Substitutions in a minibinder against the GTP-binding protein Era

The target is the GTP-binding protein Era from a Paracoccaceae bacterium.

Target sequence: MQDKSDVRITAEIWIAAYRASLERQGIPIYINKAGDKSAGAILVKVSTTGGHASLYHRVPNMNGQRFWTIFDTNAQEVINETINKQCSFDPDLWVLEIEDPKGRHLLDEFNF

Starting minibinder: RPRGLSEAQQESFAEFLDKYVDELLEEEEEEEGEEDEDERERRFRRRLREQASFLHSAFPLLFEDYSREEFIEEIERAVDRRRRQ

Computed backbone of the complex, before any changes:
């Protein structure tokens, strides 16, 4: 169990801190769609070379701690269609995108 | 050759700080109606410190150059500057 679950930060602050963390590692990240600033769920698309992308989201484990895991890995256009469908179901979603040939995303540093 | 923070890295960190300070002050405004300004201020500062401590531990790559106490002091100074304007 993580003590961190007792303190809430907004989605906007999490995203700003995540972006700043990635920039320190030389990994630029883009906000393709802004969501609800307070509690919007976050999708992270990681695009590599070869026309493929992985889409990440957070799910709770058995202890209630949230972990980033792959929602889907597919061709770019399939991932884009998946994102559009998810946003139609939940317009409060944030969509972030990393374009990195090595597929770096560092999300396992930010499970909360 | 040693490397300091690039201009882009400094700007993204400054943007993070600005957003966090904005949010803290917006939340304080939403708590209007408190009858005791000293009690409201103490609660505001406690929340600020708790959240800053959480952020410091949650984003270790972001705060390699800042101790928890240094980050808290930076946020408190930023809040104080904004309130003086």
């Amino acid at each position: 169990m993580q003590d961190k679950s007792d303190v809430r930060i907004t989605a906007e602050i999490w995203i700003a801190a995540y972006r700043a963390s990635l920039e320190r590692q030389g990994i630029p990240i883009y906000i393709n769609k802004a969501g609800d600033k307070s509690a919007g769920a976050i999708l992270v698309k990681v695009s590599t070379t070869g026309g493929h992308a992985s889409l990440y989201h957070r799910v709770p484990n058995m202890n209630g701690q949230r972990f980033w895991t792959i929602f889907d890995t597919n061709a770019q256009e399939v991932i884009n269609e998946t994102i559009n469908k998810q946003c139609s179901f939940d317009p409060d979603l944030w969509v972030l995108e990393i374009e990195d040939p090595k597929g770096r995303h560092l999300l396992d540093e930010f499970n909360f | 050759r040693p490397r300091g923070l690039s201009e882009a890295q400094q700007e993204s960190f400054a943007e993070f700080l600005d957003k966090y300070v904005d949010e803290l002050l917006e939340e304080e405004e939403e708590e209007e109606g408190e009858e005791d300004e000293d009690e409201r201020e103490r609660r505001f500062r406690r929340r600020l410190r708790e959240q800053a401590s959480f952020l410091h531990s949650a984003f270790p790559l972001l705060f390699e150059d800042y101790s928890r106490e240094e980050f808290i002091e930076e946020i408190e100074r930023a809040v104080d500057r904004r309130r003086r304007q």

Every structure here is a prediction, and every binding outcome is inferred from those structures rather than measured.

The first trial makes two substitutions in the binder's first helix, K19I and E30R. Lys19 lies against target Glu12 and forms a salt bridge with it, while Glu30 has no consistent partner on the target. With this pair, the binder is predicted to hold the target more firmly. Ile19 gives up the salt bridge but rests on both Glu12 and Ile13 of the target, and Arg30 stays out of the interface. A backbone hydrogen bond to target Arg24 also passes from binder Leu61 to Leu62. Covering the nonpolar Ile13 may help, but the two effects cannot be separated. Both substitutions are kept, and this design becomes the incumbent, on which the next trial builds.

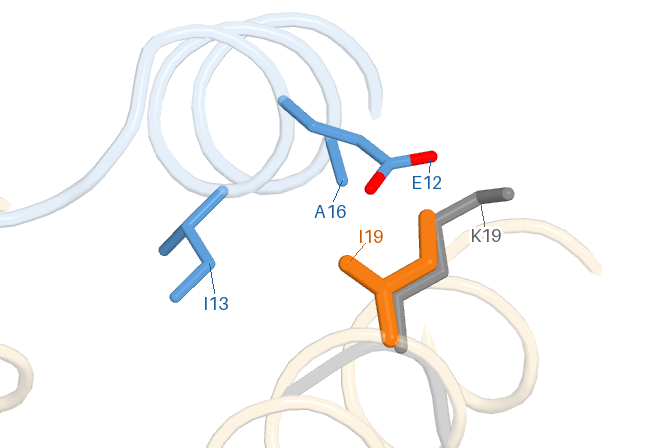
K19I beside target Glu12, Ile13 and Ala16, with the old side chain in gray, the new one in orange and target residues in blue. Here and below, any dashes link polar atoms that lie close in one sampled model; a bond that most other predictions lack is treated as absent in the text.

Trial 2 is A8R, earlier in the same helix, where the alanine only grazes target Glu23. The substitution stabilizes the modelled complex. Arg8 lies along Glu23 and pairs with its carboxylate, so the gain plausibly comes from reaching a residue for which alanine is too short, whether through packing, charge or both. Arg8 joins the incumbent.

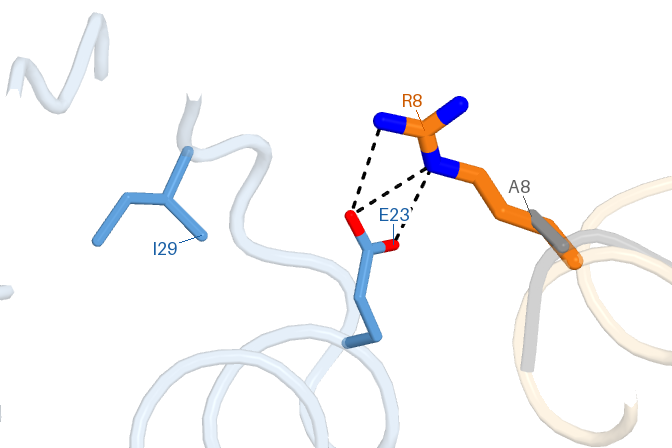
A8R with target Glu23 and Ile29.

Trial 3, A58Q, moves to the second helix, where Ala58 sits against target Phe112. Predicted affinity diminishes relative to the incumbent. Gln58 brushes the target from Glu109 to Phe112 without settling on any of it. A methyl group seems to fit against that ring in a way that a longer, polar side chain cannot, and the alanine stays.

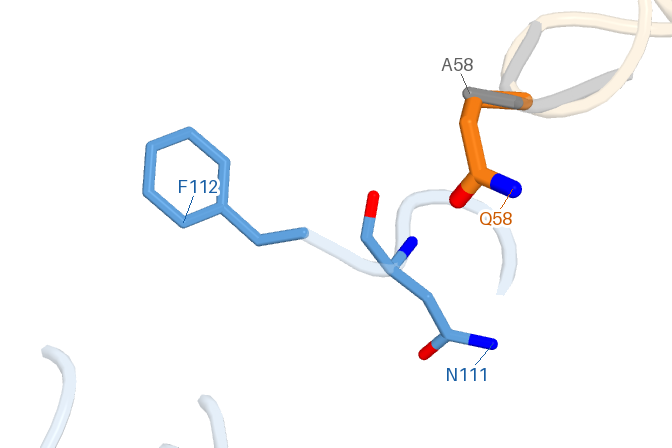
A58Q with target Asn111 and Phe112.

Trial 4 combines A58R with L62F. Ala58 contacts target Phe112, and Leu62, in the loop after the second helix, covers target Ala17 and Ala20 while its backbone bonds to Arg24. Versus the incumbent, the variant is predicted to bind far worse. It cannot be placed reliably on the target, so there are no new contacts to read. Either larger side chain could crowd a close fit, and neither is kept.

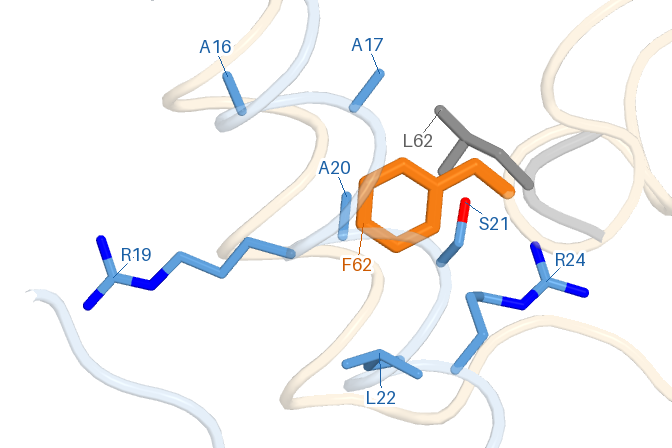
L62F, with the variant laid onto the incumbent's pose, near target Ala17, Ala20, Ser21 and Arg24.

Trial 5 pairs L5Y with L55V. Leu5 makes no lasting contact with the target, whereas Leu55, in the second helix, touches target Ile9 and Ile13. Under these substitutions, the computed affinity hardly moves. Tyr5 leans on target Arg24 and hydrogen bonds to it, Val55 only skims Ile9, and binder Leu61 picks up target Glu109 and Phe110. Gains and losses may cancel, or both may be small. The incumbent stands.

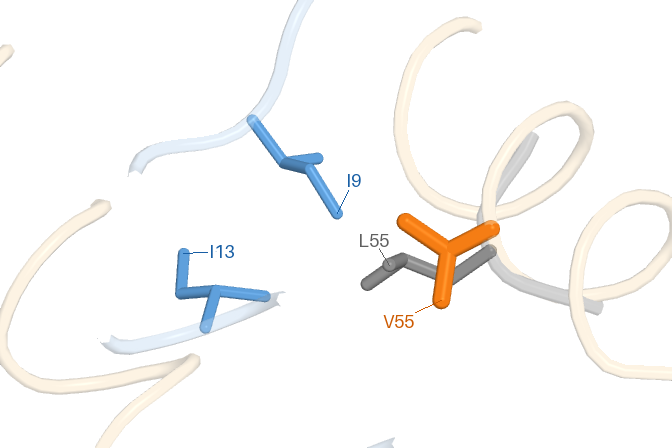
L55V with target Ile9 and Ile13.

Trial 6, D65Y, replaces a loop aspartate that forms a salt bridge with target Arg24. With tyrosine there, the binder is expected to hold the target about as firmly. Tyr65 makes only glancing contact with the arginine, which suggests that this salt bridge is worth little, as is common for ion pairs exposed to water. Asp65 remains.

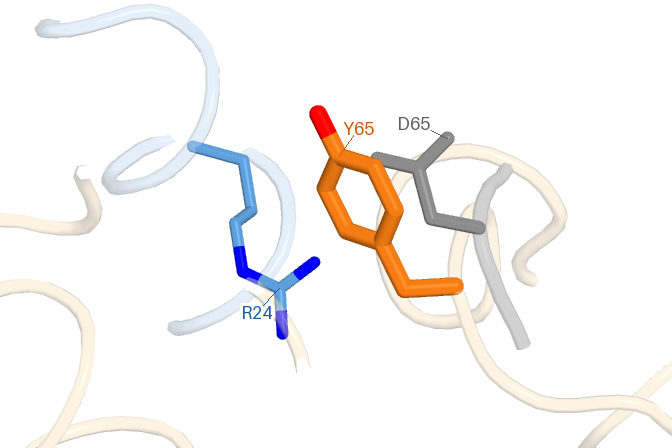
D65Y with target Arg24.

Trial 7 makes R8Y and F59A. Binder Arg8 pairs with target Glu23, and the loop residue Phe59 sits among target Ile9, Trp14, Ala17, Tyr18, Phe110 and Phe112. The outcome is a strongly destabilized complex in the prediction. Tyr8 has no stable contact, Ala59 reaches only Phe110, and the binder shifts on the target. Binder Gln9 loses target Glu23 and Ile19 trades target Ile13 for Ala16, while Gln51 and Leu55 meet target Val7 and Phe112, respectively. Emptying a largely aromatic pocket is the likeliest cause, though the change at position 8 may contribute. Both are discarded.

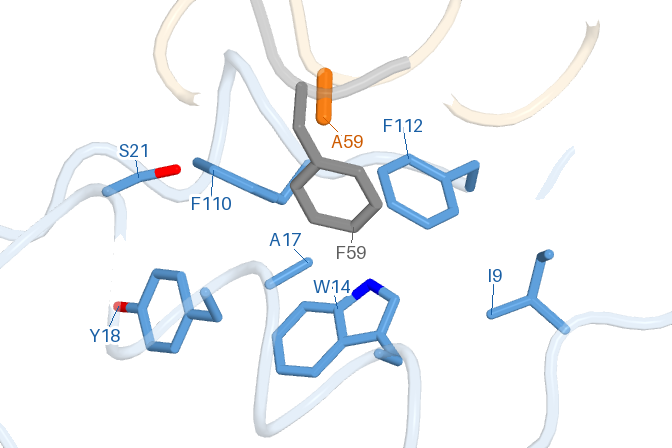
F59A amid target Ile9, Trp14, Ala17, Tyr18, Phe110 and Phe112.

Trial 8 introduces F16Y and A58Y. Binder Phe16, in the first helix, lies over target Ala16 and Ala17, and Ala58 abuts target Phe112. Predicted affinity falls far below the incumbent's. No trustworthy pose emerges, so any explanation rests on the earlier structure: a hydroxyl may be unwelcome over the alanines, and a ring may be too big for position 58. The pair alone cannot say which matters more, and it is dropped.

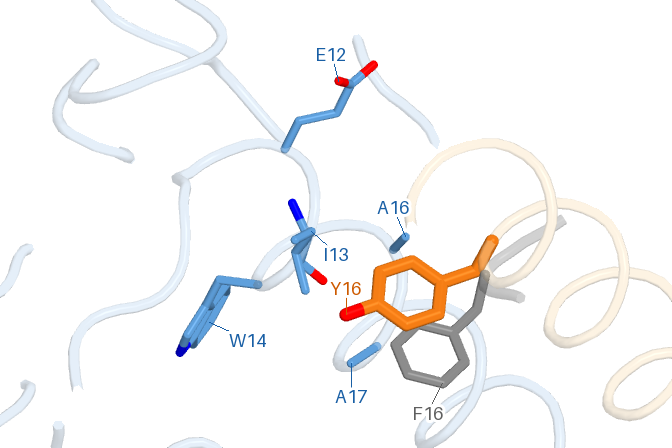
F16Y, with the variant laid onto the incumbent's pose, near target Ile13, Trp14, Ala16 and Ala17.

Trial 9 is Y20F, which removes the hydroxyl from a first-helix tyrosine that just reaches target Ile13. Versus the incumbent, this design is predicted to bind better. Phe20 touches Ile13 just as lightly, while binder Glu23 loses both its hydrogen bond to target Thr10 and its close approach to the like-charged target Glu12. A less polar ring may suit this spot, but the contacts do not really explain the gain. Phe20 is carried forward.

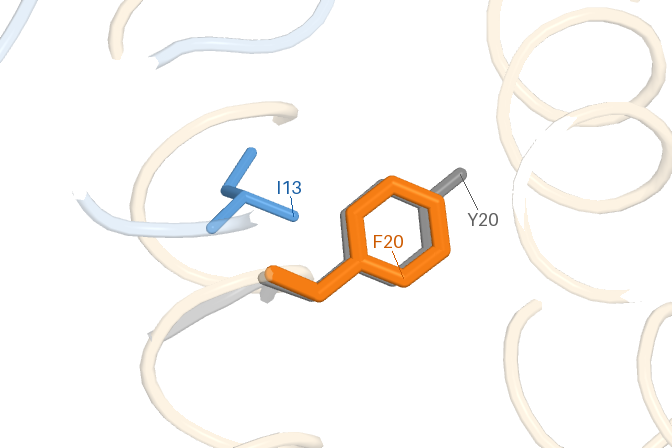
Y20F with target Ile13.

Trial 10 makes F16Y by itself, at the ring that covers target Ala16 and Ala17. Under this substitution, the computed affinity moves sharply downward. Tyr16 still covers both alanines, but binder Gln9 stops packing against target Glu23 and Phe59 loses target Tyr18. Binder Glu23 returns to target Thr10 and Glu12. Since the hydroxyl is the only chemical difference, it probably either sheds water without finding a partner or nudges the helix out of its best fit. Phe16 stays.

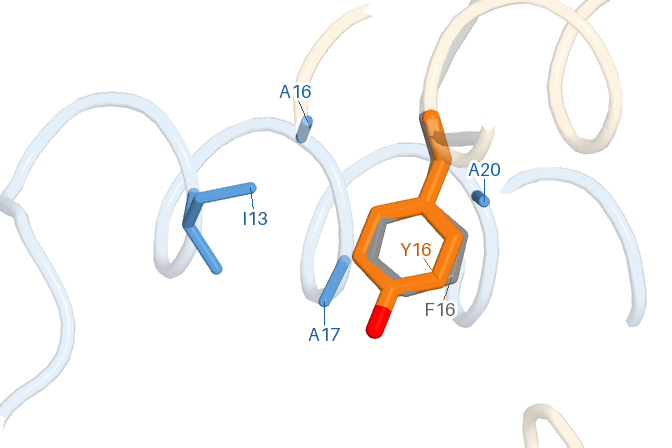
F16Y with target Ile13, Ala16, Ala17 and Ala20.

Trial 11 combines R8F and F13Y. Binder Arg8 has its salt bridge to target Glu23, and Phe13 is at the edge of contact with target Ala20. With both changes, the modelled binder holds the target about as firmly. Phe8 only brushes Glu23, and Tyr13 remains marginal. Binder Ser12 now hydrogen bonds to that glutamate instead of packing on it, and the backbone of Ser57 bonds to target Asn111. The salt bridge thus appears replaceable, perhaps because these bonds compensate. Neither substitution is adopted.

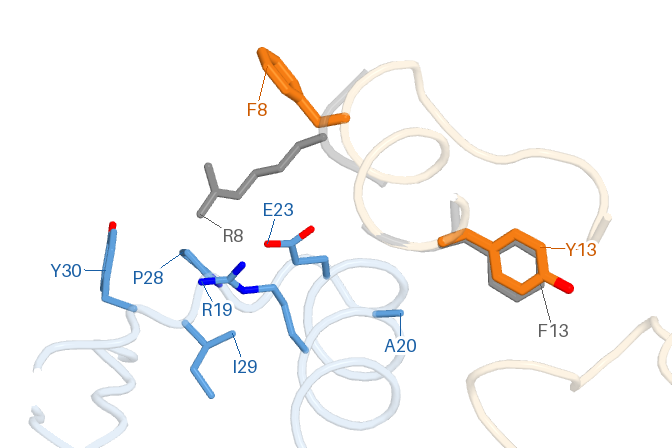
R8F and F13Y with target Arg19, Ala20, Glu23 and Pro28 to Tyr30.

Trial 12 makes I19K and L55T. Ile19 rests on target Glu12 and Ile13, and Leu55 on target Ile9 and Ile13. The incumbent's predicted affinity is essentially retained. Lys19 recovers the salt bridge to Glu12, and Thr55 scarcely reaches Ile9. Among other small rearrangements, binder Phe54 loses target Phe112 and Phe59 exchanges target Tyr18 for Ile9. That lysine can return without evident cost, at least alongside Thr55, cautions against crediting the first trial to isoleucine alone. The incumbent is unchanged.

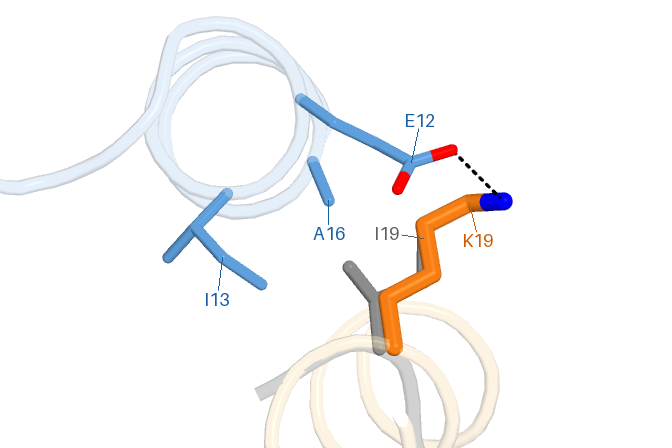
I19K with target Glu12, Ile13 and Ala16.

Trial 13, L55S, changes only the leucine that lies on target Ile9 and Ile13. Versus the incumbent, the variant is predicted to bind about equally well. Ser55 has no persistent target contact, and again binder Phe59 gains target Ile9 and loses Tyr18, while Phe54 leaves target Phe112. Leu55 looks like part of the hydrophobic core of the interface, yet it seems dispensable, possibly because Phe59 takes over some of its packing. With nothing gained, the leucine stays.

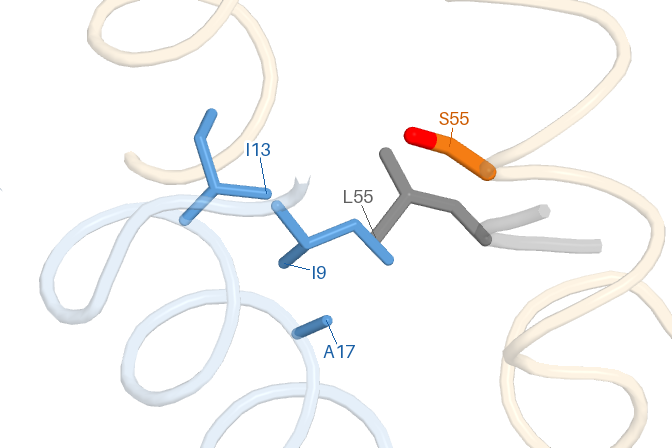
L55S with target Ile9, Ile13 and Ala17.

Trial 14 pairs I19N with D65H, altering the residue on target Glu12 and Ile13 and the one bridged to target Arg24. Under this pair, the expected affinity moves downward. Asn19 only skirts target Ile13 and Ala16, and His65 lets go of the target. Binder Glu23 again nears target Glu12, and a new backbone hydrogen bond joins Ala58 to target Asn111. Since D65Y loses the same salt bridge harmlessly, suspicion falls on the short, polar asparagine, though it is not tested alone. Neither is kept.

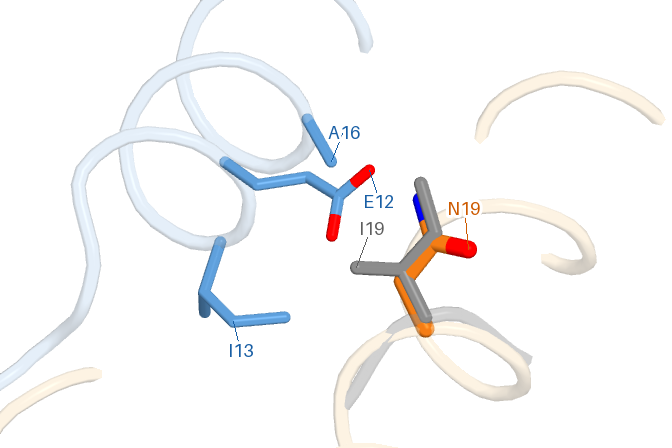
I19N with target Glu12, Ile13 and Ala16.

Trial 15 makes S12N and A58G. Ser12 sits against target Ala20 and Glu23, and Ala58 against target Phe112. With these substitutions, the binder is predicted to hold the target much as before. Asn12 keeps the serine's partners, Gly58 lightly touches target Glu109, Phe110 and Phe112, and binder Gln9 loses its packing on target Glu23. Position 58 apparently tolerates shrinking better than growing. The incumbent carries on without either change.

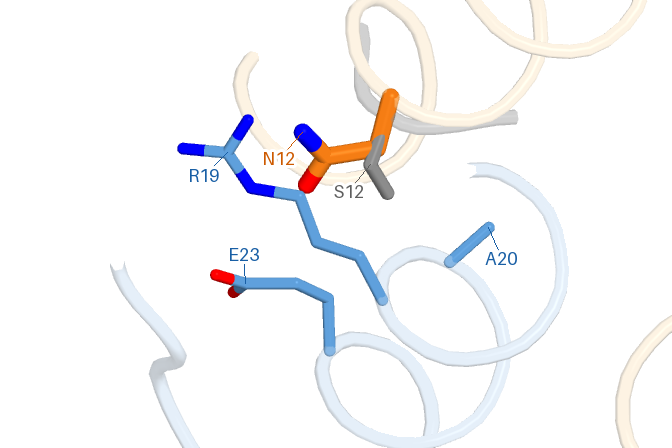
S12N with target Arg19, Ala20 and Glu23.

Trial 16 is F13M, at a ring that makes only faint contact with target Ala20. The substitution leaves the stability of the modelled complex about the same. Met13 is equally peripheral, and binder Leu61 gains a backbone hydrogen bond to target Arg24. As with tyrosine here, the target seems largely indifferent to this side chain, and Phe13 remains.

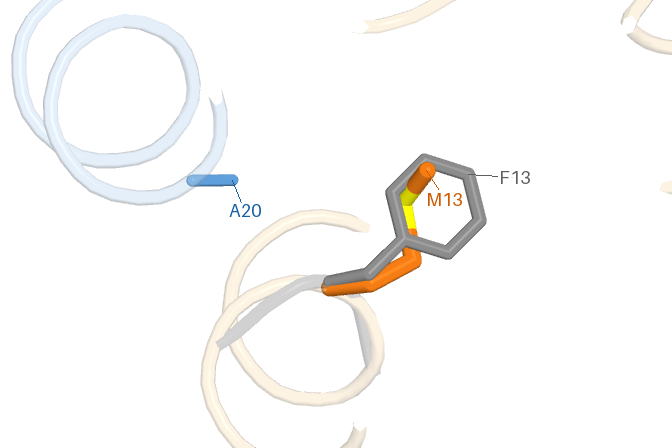
F13M with target Ala20.

Trial 17 combines E23H and Q51L. In the incumbent, binder Glu23 lies against target Thr10 and Ile13, and Gln51, in the second helix, hydrogen bonds to the backbone of target Arg8. Predicted affinity improves over the incumbent. His23 contacts Ile13 alone, and Leu51 exchanges the hydrogen bond for packing against target Val7. Removing an acid from the neighbourhood of target Glu12 could help, as could giving the valine a nonpolar partner, but the trial does not distinguish them. Both are kept.

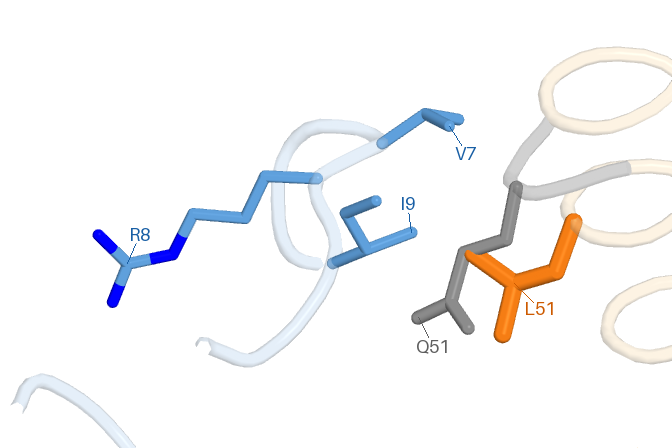
Q51L with target Val7, Arg8 and Ile9.

That design is the best overall. It carries A8R, K19I, Y20F, E23H, E30R and Q51L, has a confidently modelled interface, and is predicted to bind far better than the starting minibinder.

Final sequence: RPRGLSERQQESFAEFLDIFVDHLLEEEEREEGEEDEDERERRFRRRLRELASFLHSAFPLLFEDYSREEFIEEIERAVDRRRRQ

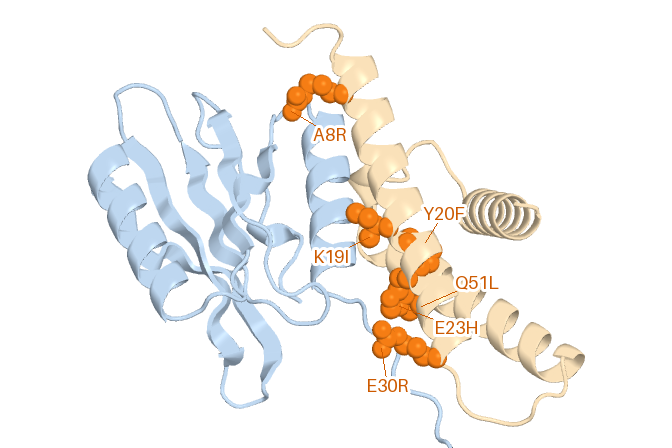
The final complex, with the target in pale blue, the binder in pale orange and the side chains that differ from the start as orange spheres.

The predictions favor a binder that fits closely over the nonpolar face of the target's Glu12 to Gln25 helix and the loops beside it. Binder Phe16 belongs over target Ala16 and Ala17, and Phe59 appears to anchor the pocket formed by target Trp14, Ala17, Tyr18, Phe110 and Phe112. Position 58 does best with a small residue against target Phe112. Binder Leu51, Phe54 and Leu62 extend the nonpolar contact, although none is tested alone, and phenylalanine is preferred to tyrosine at position 20.

At the rim, the models favor arginine over alanine at binder position 8, facing target Glu23, and a residue at 19 that can pack against target Glu12, as isoleucine and lysine do. Histidine at 23 is favored in company with Leu51. Binder Glu15 pairs with target Arg19, and Glu64 and Asp65 with target Arg24, but the salt bridges tested appear replaceable, and positions 13 and 55 are forgiving. What the predictions advise against is a hydroxyl on the ring at 16, added bulk at 58 and, with less certain attribution, a truncated side chain at 59 or a short polar one at 19.